# A nanobody against UPF0125 protein DCG72_07230

The target was UPF0125 protein DCG72_07230 from Gammaproteobacteria.

Target sequence: MADLSAEVCFASPQSQALMPITVTQGTSIRTAVMASLLPSMFPDYDFSCLPCGVFGQVVDDARQVQAGDRIEVYRPLINDPKARRRNRAGR

Starting nanobody (VHH), numbered sequentially along the chain: EVQLVESGGGLVQPGGSLRLSCAASGFTFRTYLMSWVRQAPGKGLEWIGRIDVAGGTRYNPSLKSLVTISRDNSKNTLYLQMNSLRAEDTATYYCARTVVVITPGGSSPSDKFEYWGQGTTVTVSS

Folding the sequences together gives this model.
């Protein structure tokens, strides 16, 4: 079973992580993210649902990891200040 | 090239303490998990513990009370503090660059030790 070298990264307002991972062939983007150290390092975020990209392009969760991939997990836009202004105060 | 150089070994009396260092070069140290492993004379390798990129540690349960792993990312250096040393702690101690191996199931990732140092020898003798 071939091992593939890749990286995962994520940035919050307070900290950022970029770390190498090794995956076996057939591993999906979402599986790689969930099994990495990212969820334990950033417990306030739900990595099961955050969008992922490779080299700046959003990819499907089921995309298989390829050698040399940098898997970028993106912060949720819902807490973006502009998104909050579109949320009316419903009181 | 990746290089790991252990140091700080030597002769120590039972009950003593020792701090080992592992100097890393040739890679971005702060982005890797690092592990300590030891091998007693005539024995197999024994995992001591690991430290992740955020400084979180995990230890072999049988050694947990005796060891502390730390890292200084500004000096590219990994440390192993050992206390209350016993004759059975006599071994060659290695640091290793470590990655988590992830499978399609994701349920049982295991560590992979990619590069090893030459080791530093600790002898605990009265």
């Amino acid at each position: 079973m071939a091992d593939l070298s890749a990286e995962v990264c994520f940035a919050s307002p307070q900290s950022q992580a970029l770390m190498p991972i090794t995956v076996t062939q057939g591993t999906s983007i979402r599986t790689a993210v969930m099994a990495s150290l990212l969820p334990s390092m950033f417990p306030d975020y739900d990595f099961s649902c955050l969008p992922c990209g490779v080299f700046g392009q959003v990819v499907d969760d089921a995309r298989q990891v390829q050698a040399g991939d940098r898997i970028e997990v993106y912060r949720p836009l819902i807490n973006d200040p502009k998104a909050r202004r579109r949320n009316r105060a419903g009181r | 090239e990746v290089q790991l150089v252990e140091s700080g070994g030597g002769l120590v009396q039972p009950g003593g303490s020792l701090r080992l260092s592992c100097a890393a070069s040739g890679f971005t140290f702060r982005t890797y998990l690092m592990s300590w492993v030891r091998q007693a004379p005539g024995k197999g390798l024994e995992w001591i513990g690991r430290i992740d990129v955020a400084g979180g540690t995990r230890y072999n349960p049988s050694l947990k009370s005796l060891v502390t792993i730390s890292r200084d990312n500004s000096k590219n250096t990994l440390y192993l503090q050992m206390n209350s040393l016993r004759a059975e702690d006599t071994a060659t101690y290695y640091c290793a660059r470590t990655v988590v191996v992830i499978t399609p199931g994701g349920s049982s990732p295991s560590d992979k030790f990619e590069y090893w140092g030459q080791g530093t020898t600790v002898t605990v003798s009265s």

All structures and binding outcomes here were computational estimates, and none was measured.

## CDR1 and CDR3 along the target's strand

The first mutant combined Y32F in CDR1 with V99I in CDR3 and was predicted to bind more weakly than the starting design. Binder Tyr32 had rested against target Pro20, while binder Val99 had only grazed target Pro20 and Thr22. One replacement removed a hydroxyl and the other added a carbon, yet the mutant could not be placed reliably on the target. Neither could be blamed alone, and the starting design remained the current lead.

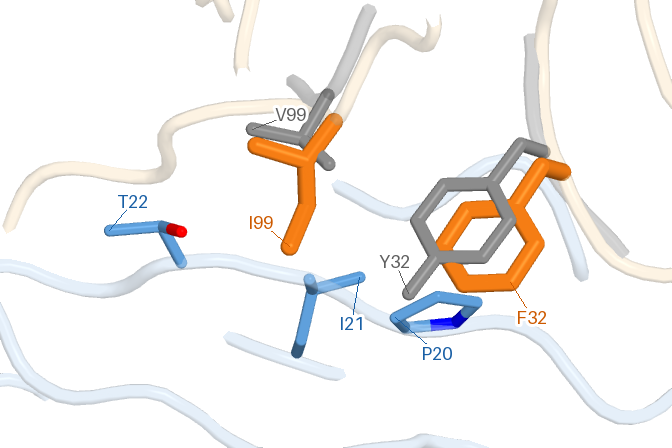
V99I and Y32F beside target Pro20, Ile21 and Thr22, with old side chains in gray, new ones in orange and target residues in blue. Each close-up shows one of several predicted models, with close polar atoms joined by dashes; only those that persist from model to model count as bonds in the text.

T103I, in CDR3, gave a predicted loss. The threonine had made glancing contact with target Thr24, Thr27 and Thr31, and the isoleucine mutant had no dependable binding geometry. A larger, wholly nonpolar side chain may have suited these hydroxyl-bearing neighbors poorly.

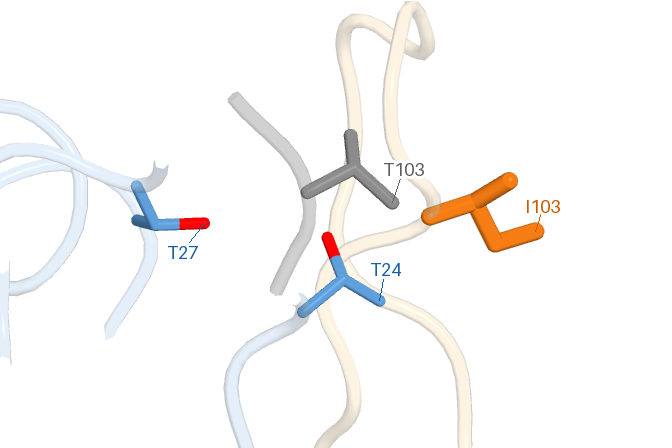
T103I near target Thr24 and Thr27, with the mutant laid onto the earlier design's pose.

The CDR3 replacement V100L was predicted to bind far more tightly. Binder Val100 had formed a backbone-to-backbone hydrogen bond with target Thr22. Leucine kept that bond and also reached target Ser36 and Leu37. Elsewhere, binder Val53 gained contact with target Met19, and binder Val99 settled against target Pro20. The longer side chain probably filled space that valine had left open, seating the neighboring residues better. This mutant became the current lead.

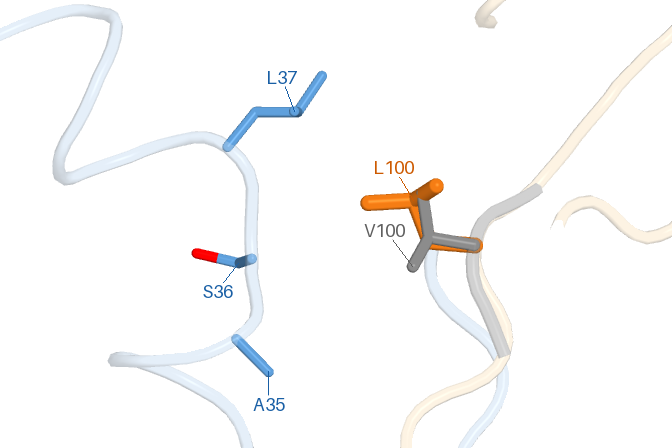
V100L with target Ala35, Ser36 and Leu37.

Together, T31P and Y32V in CDR1 were computed to be strongly unfavorable. Binder Thr31 had brushed target Leu18, Met19 and Pro20, and binder Tyr32 had leaned on that same proline. No trustworthy complex emerged for the mutant. Proline could have restricted the loop's backbone, and valine lacked the reach of an aromatic ring, but the two effects were not separated.

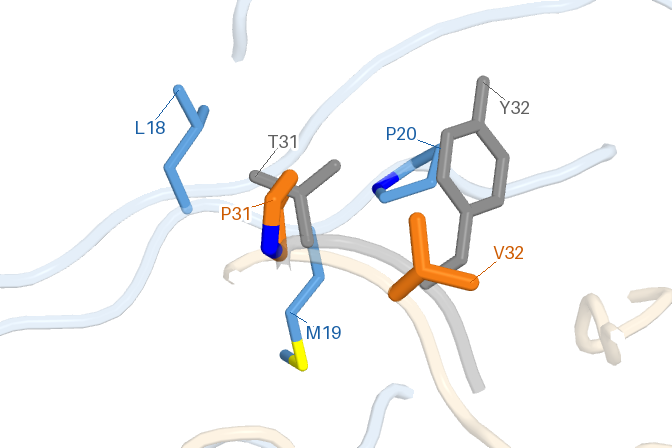
T31P and Y32V beside target Leu18, Met19 and Pro20.

T31I, also in CDR1, produced a predicted gain. Where the binder's threonine had only skimmed target Leu18, Met19 and Pro20, isoleucine packed against Pro20. Its additional hydrocarbon surface plausibly made a better partner for the nonpolar proline ring. The current lead now carried T31I and V100L.

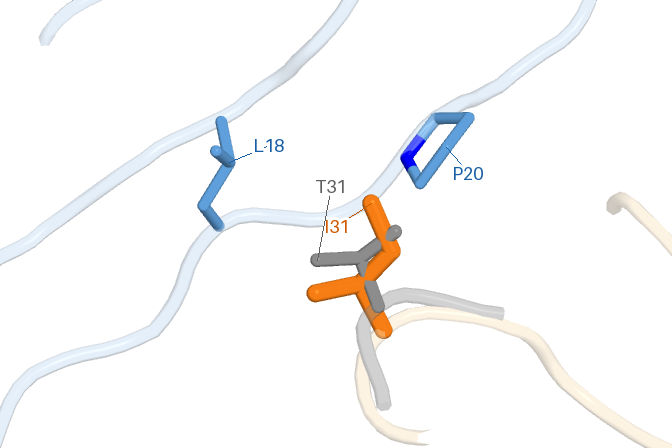
T31I with target Leu18 and Pro20.

## The helical face and the CDR3 tip

Pairing L33Y in CDR1 with P109L in CDR3 led to a large predicted loss. Binder Leu33 had lain against target Leu37, and binder Pro109 against target Ala35, but the mutant's placement was too uncertain to assign new contacts. Tyrosine may have crowded the first site, or losing proline may have loosened CDR3. Either replacement, or both, could have been responsible.

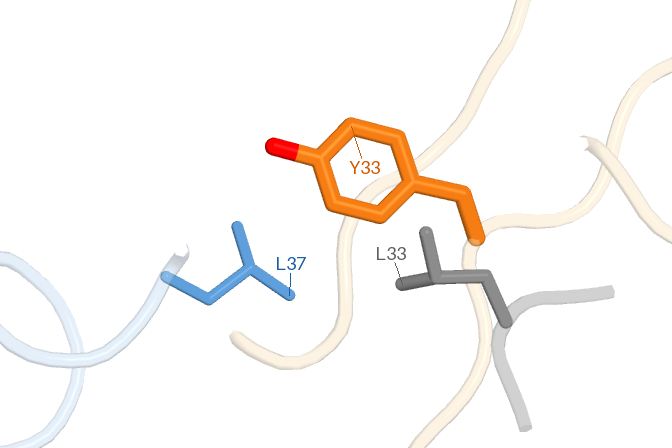
L33Y beside target Leu37.

With G106Y in CDR3, the nanobody was predicted to bind much more weakly. The glycine had sat just within reach of target Thr31 and Ala35, whereas tyrosine found no lasting contact with the target. The loop may have needed glycine's small size or backbone freedom here, and the ring supplied no packing in return.

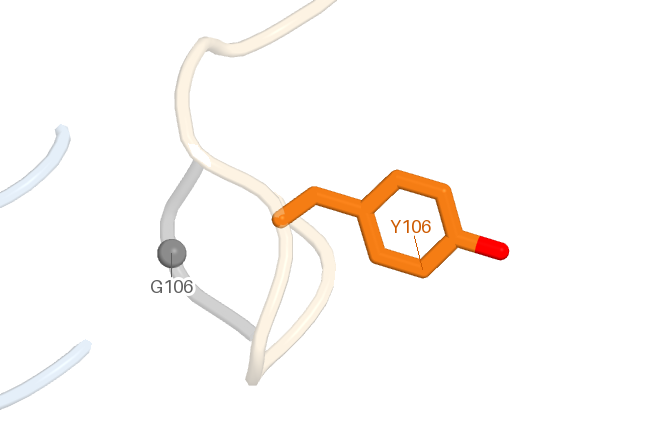
G106Y with the old binder laid onto the new pose and no target residue close enough to be drawn.

P104Q, in the same loop, was computed to be roughly neutral. The proline had rested on target Gly26 and Thr27. Glutamine stayed against target Thr27 and bonded to it through the binder's backbone, while adding hydrogen bonds to target Ser28, including its backbone, and to target Thr31. These bonds may only have repaid the cost of stripping water from polar groups and giving up proline's rigidity. The current lead kept Pro104.

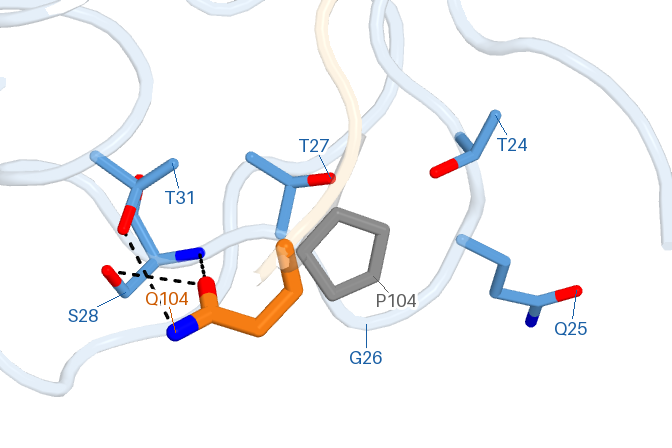
P104Q among target Thr24, Gln25, Gly26, Thr27, Ser28 and Thr31.

## The CDR3 backbone pairing and the CDR2 rim

The CDR3 mutant V99T was predicted to bind more weakly. Valine had made nonpolar contact with target Pro20. Threonine instead formed hydrogen bonds to the backbone of target Pro20 and Thr22, and to the Thr22 side chain. Since valine and threonine are close in shape, the result suggested that a methyl group was worth more here than a hydroxyl, even one with bonding partners.

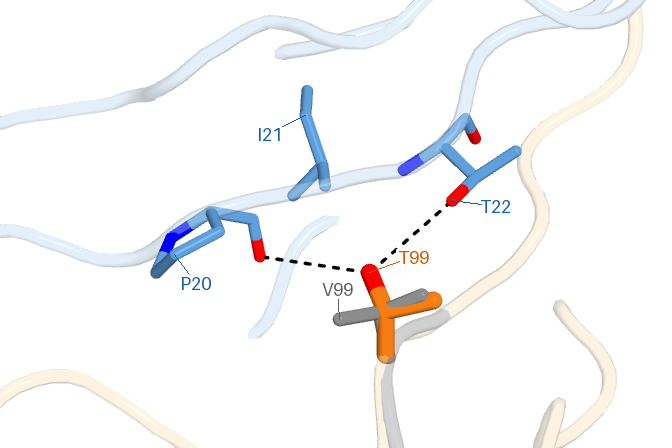
V99T with target Pro20, Ile21 and Thr22.

Combining G56R in CDR2 with V101Q in CDR3 was computed to be favorable. Binder Gly56 had made no persistent contact, whereas arginine hydrogen-bonded to both the backbone and side chain of target Ser40. At binder position 101, valine's packing against target Thr22 gave way to a glutamine hydrogen bond with target Asp3. Binder Lys112 also came against target Thr22 and recovered a salt bridge to target Asp3 that had been present in the starting design. Long polar side chains seemed able to reach partners at the edges of the site, although the credit could not be divided between them. Both replacements joined the current lead.

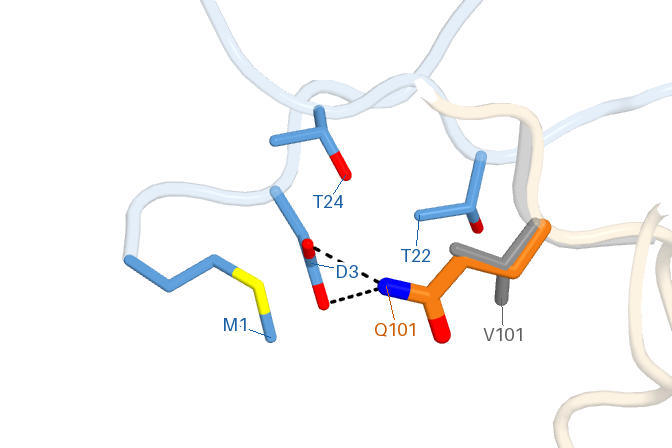
V101Q with target Met1, Asp3, Thr22 and Thr24.

A mutant carrying L100P and Q101V in CDR3 showed a large predicted loss. Binder Pro100 retained a backbone hydrogen bond with target Thr22, but touched target Ile21 in place of Ser36 and Leu37. Binder Val101 returned to target Thr22, giving up the bond to target Asp3. Contacts also disappeared between binder Pro104, Pro109 and Lys112 and target Thr24, Ala35 and Thr22, respectively. This pattern suggested a disturbance along much of CDR3, without showing how much each replacement contributed.

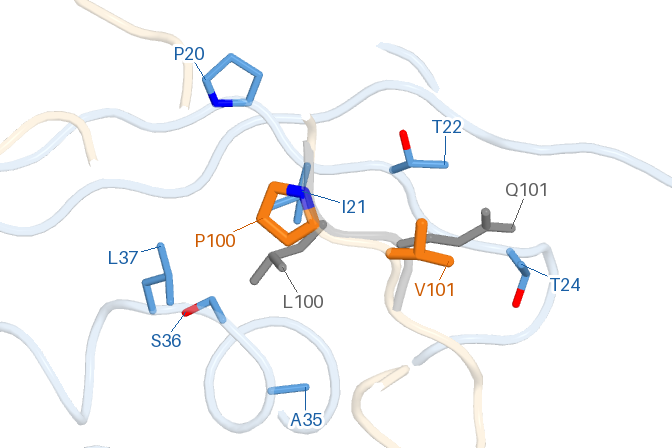
L100P and Q101V with target Pro20, Ile21, Thr22, Thr24, Ala35, Ser36 and Leu37.

## Around target Leu37, Pro20 and Ile21

L33D, in CDR1, was computed to be highly unfavorable. The binder's leucine had met target Leu37, and with aspartate no convincing bound arrangement was found. A short, charged side chain would be expected to lose that hydrophobic contact and to be costly to bury against a leucine.

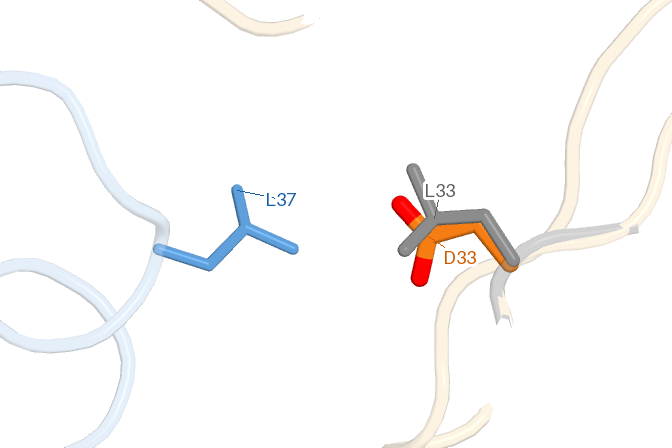
L33D near target Leu37, with the mutant laid onto the earlier design's pose.

The CDR1 mutant I31R was predicted to bind far more weakly. Isoleucine had covered target Pro20, but arginine held no stable contact and the nanobody shifted on the target. Binder Val99 lost its contact with target Ile21, as did binder Ile102 with target Ser36. Together with the earlier threonine comparison, this pointed to a preference for a moderately sized hydrophobic side chain at binder position 31.

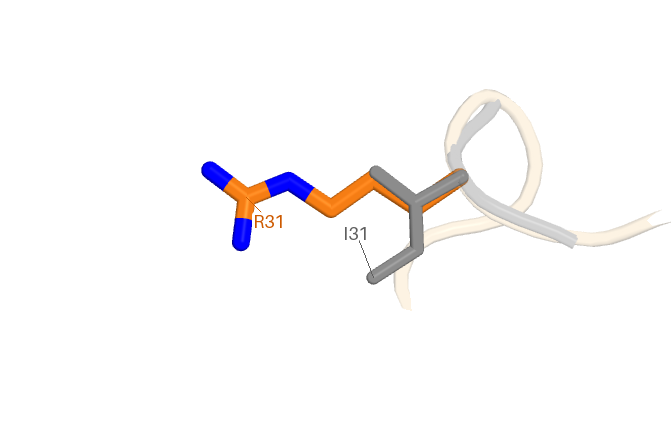
I31R with the old binder laid onto the new pose and no target residue near enough to be drawn.

I31T in CDR1 together with T103K in CDR3 brought a large predicted loss. Binder Ile31 had packed against target Pro20, and binder Thr103 had lightly touched target Thr24, Thr27 and Thr31. The mutant could not be positioned with confidence. Undoing T31I probably accounted for part of the loss. Earlier designs with that threonine had still formed a defined complex, so the lysine may have added to it, though it was never tested alone.

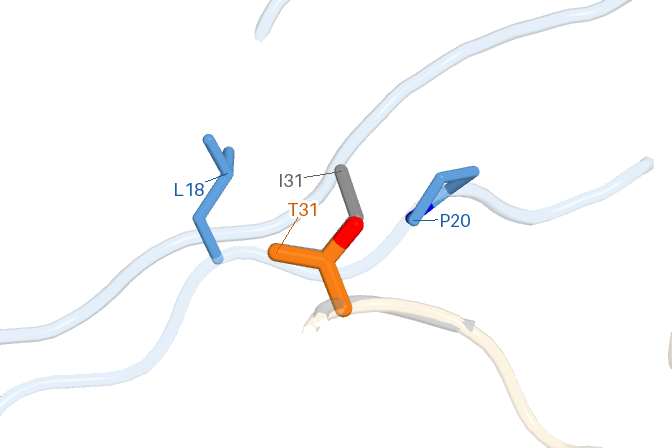
I31T near target Leu18 and Pro20, with the mutant laid onto the earlier design's pose.

For I102M in CDR3, the prediction was much weaker binding. Binder Ile102 had nestled among target Ile21, Ala32, Ala35 and Ser36 while its backbone paired with that of target Thr22 and Thr24. The methionine mutant yielded no reliable complex, so hydrophobic character alone appeared insufficient. Isoleucine's compact, beta-branched shape may have both fitted the space between strand and helix and supported an extended backbone.

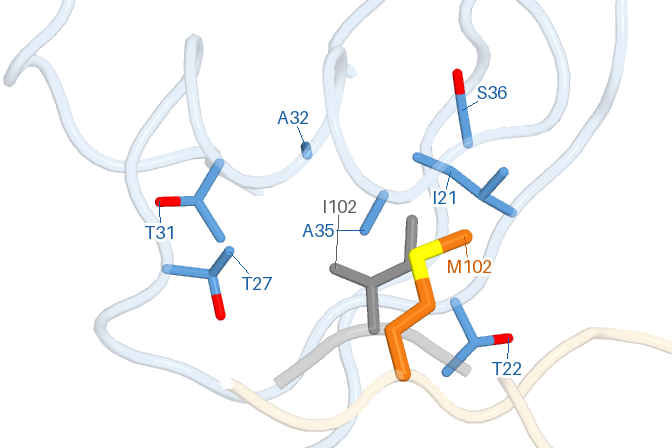
I102M among target Ile21, Thr22, Thr27, Thr31, Ala32, Ala35 and Ser36, with the mutant laid onto the earlier design's pose.

L33K, in CDR1, resulted in a large predicted loss. Leucine's contact with target Leu37 gave way to an ill-defined binding mode. Aspartate had fared similarly, so the likely problem was putting a charge of either sign in place of a hydrophobic contact.

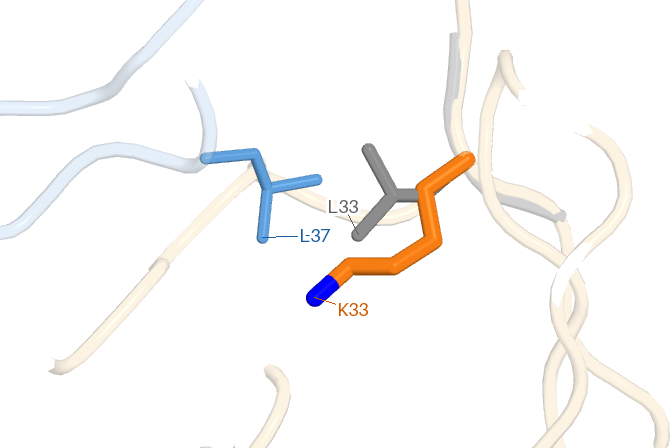
L33K near target Leu37, with the mutant laid onto the earlier design's pose.

The CDR2 replacement D52R was computed to be strongly unfavorable. Binder Asp52 had lain against target Leu37, and arginine kept that contact while adding a hydrogen bond to target Ser40. However, binder Arg56 lost its bonds to the same serine, and binder Val53 parted from target Met19. The new arginine may have displaced its neighbor through crowding or charge repulsion, costing more than it added.

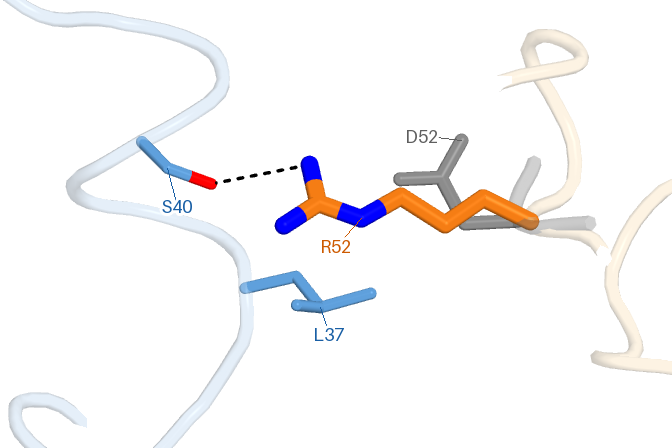
D52R with target Leu37 and Ser40.

## The assembled interface

The best design overall carried T31I, G56R, V100L and V101Q. It was predicted to bind far more tightly than the starting nanobody, and its interface was modelled with confidence.

Final sequence: EVQLVESGGGLVQPGGSLRLSCAASGFTFRIYLMSWVRQAPGKGLEWIGRIDVAGRTRYNPSLKSLVTISRDNSKNTLYLQMNSLRAEDTATYYCARTVLQITPGGSSPSDKFEYWGQGTTVTVSS

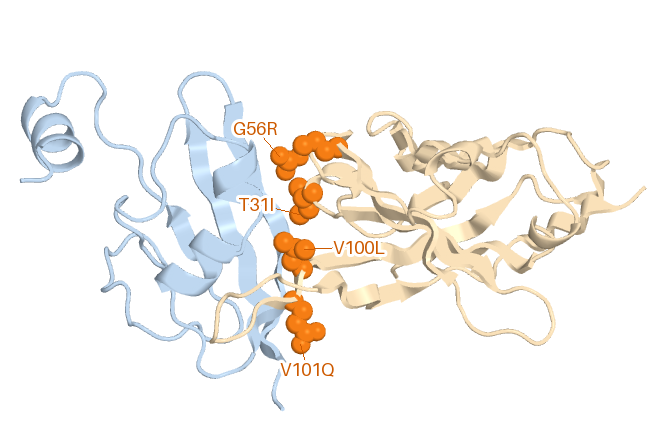
The whole final complex, with the target in pale blue, the binder in pale orange and side chains that differ from the start as orange spheres.

The predictions favored a CDR3 that paired its backbone with target Thr22 and Thr24 and presented well-fitted hydrophobic side chains. That meant binder Val99 against target Pro20, binder Leu100 reaching target Ser36 and Leu37, and binder Ile102 between the target's strand and helix. CDR1 extended this surface, with binder Ile31 and Tyr32 on target Pro20 and binder Leu33 on target Leu37. Binder Val53 in CDR2 covered target Met19 and Met41.

Long polar side chains were favored at the edges. Binder Arg56 and Gln101, introduced as a pair, reached target Ser40 and Asp3, respectively, and binder Lys112 formed a salt bridge with that aspartate.

The predictions argued against charge at binder position 33, arginine at 31 or 52, threonine at 99, methionine at 102, isoleucine at 103 and a bulky ring in place of Gly106. Additional hydrogen bonds did not by themselves ensure a predicted gain, particularly when they replaced central hydrophobic packing or took a partner from a neighboring residue.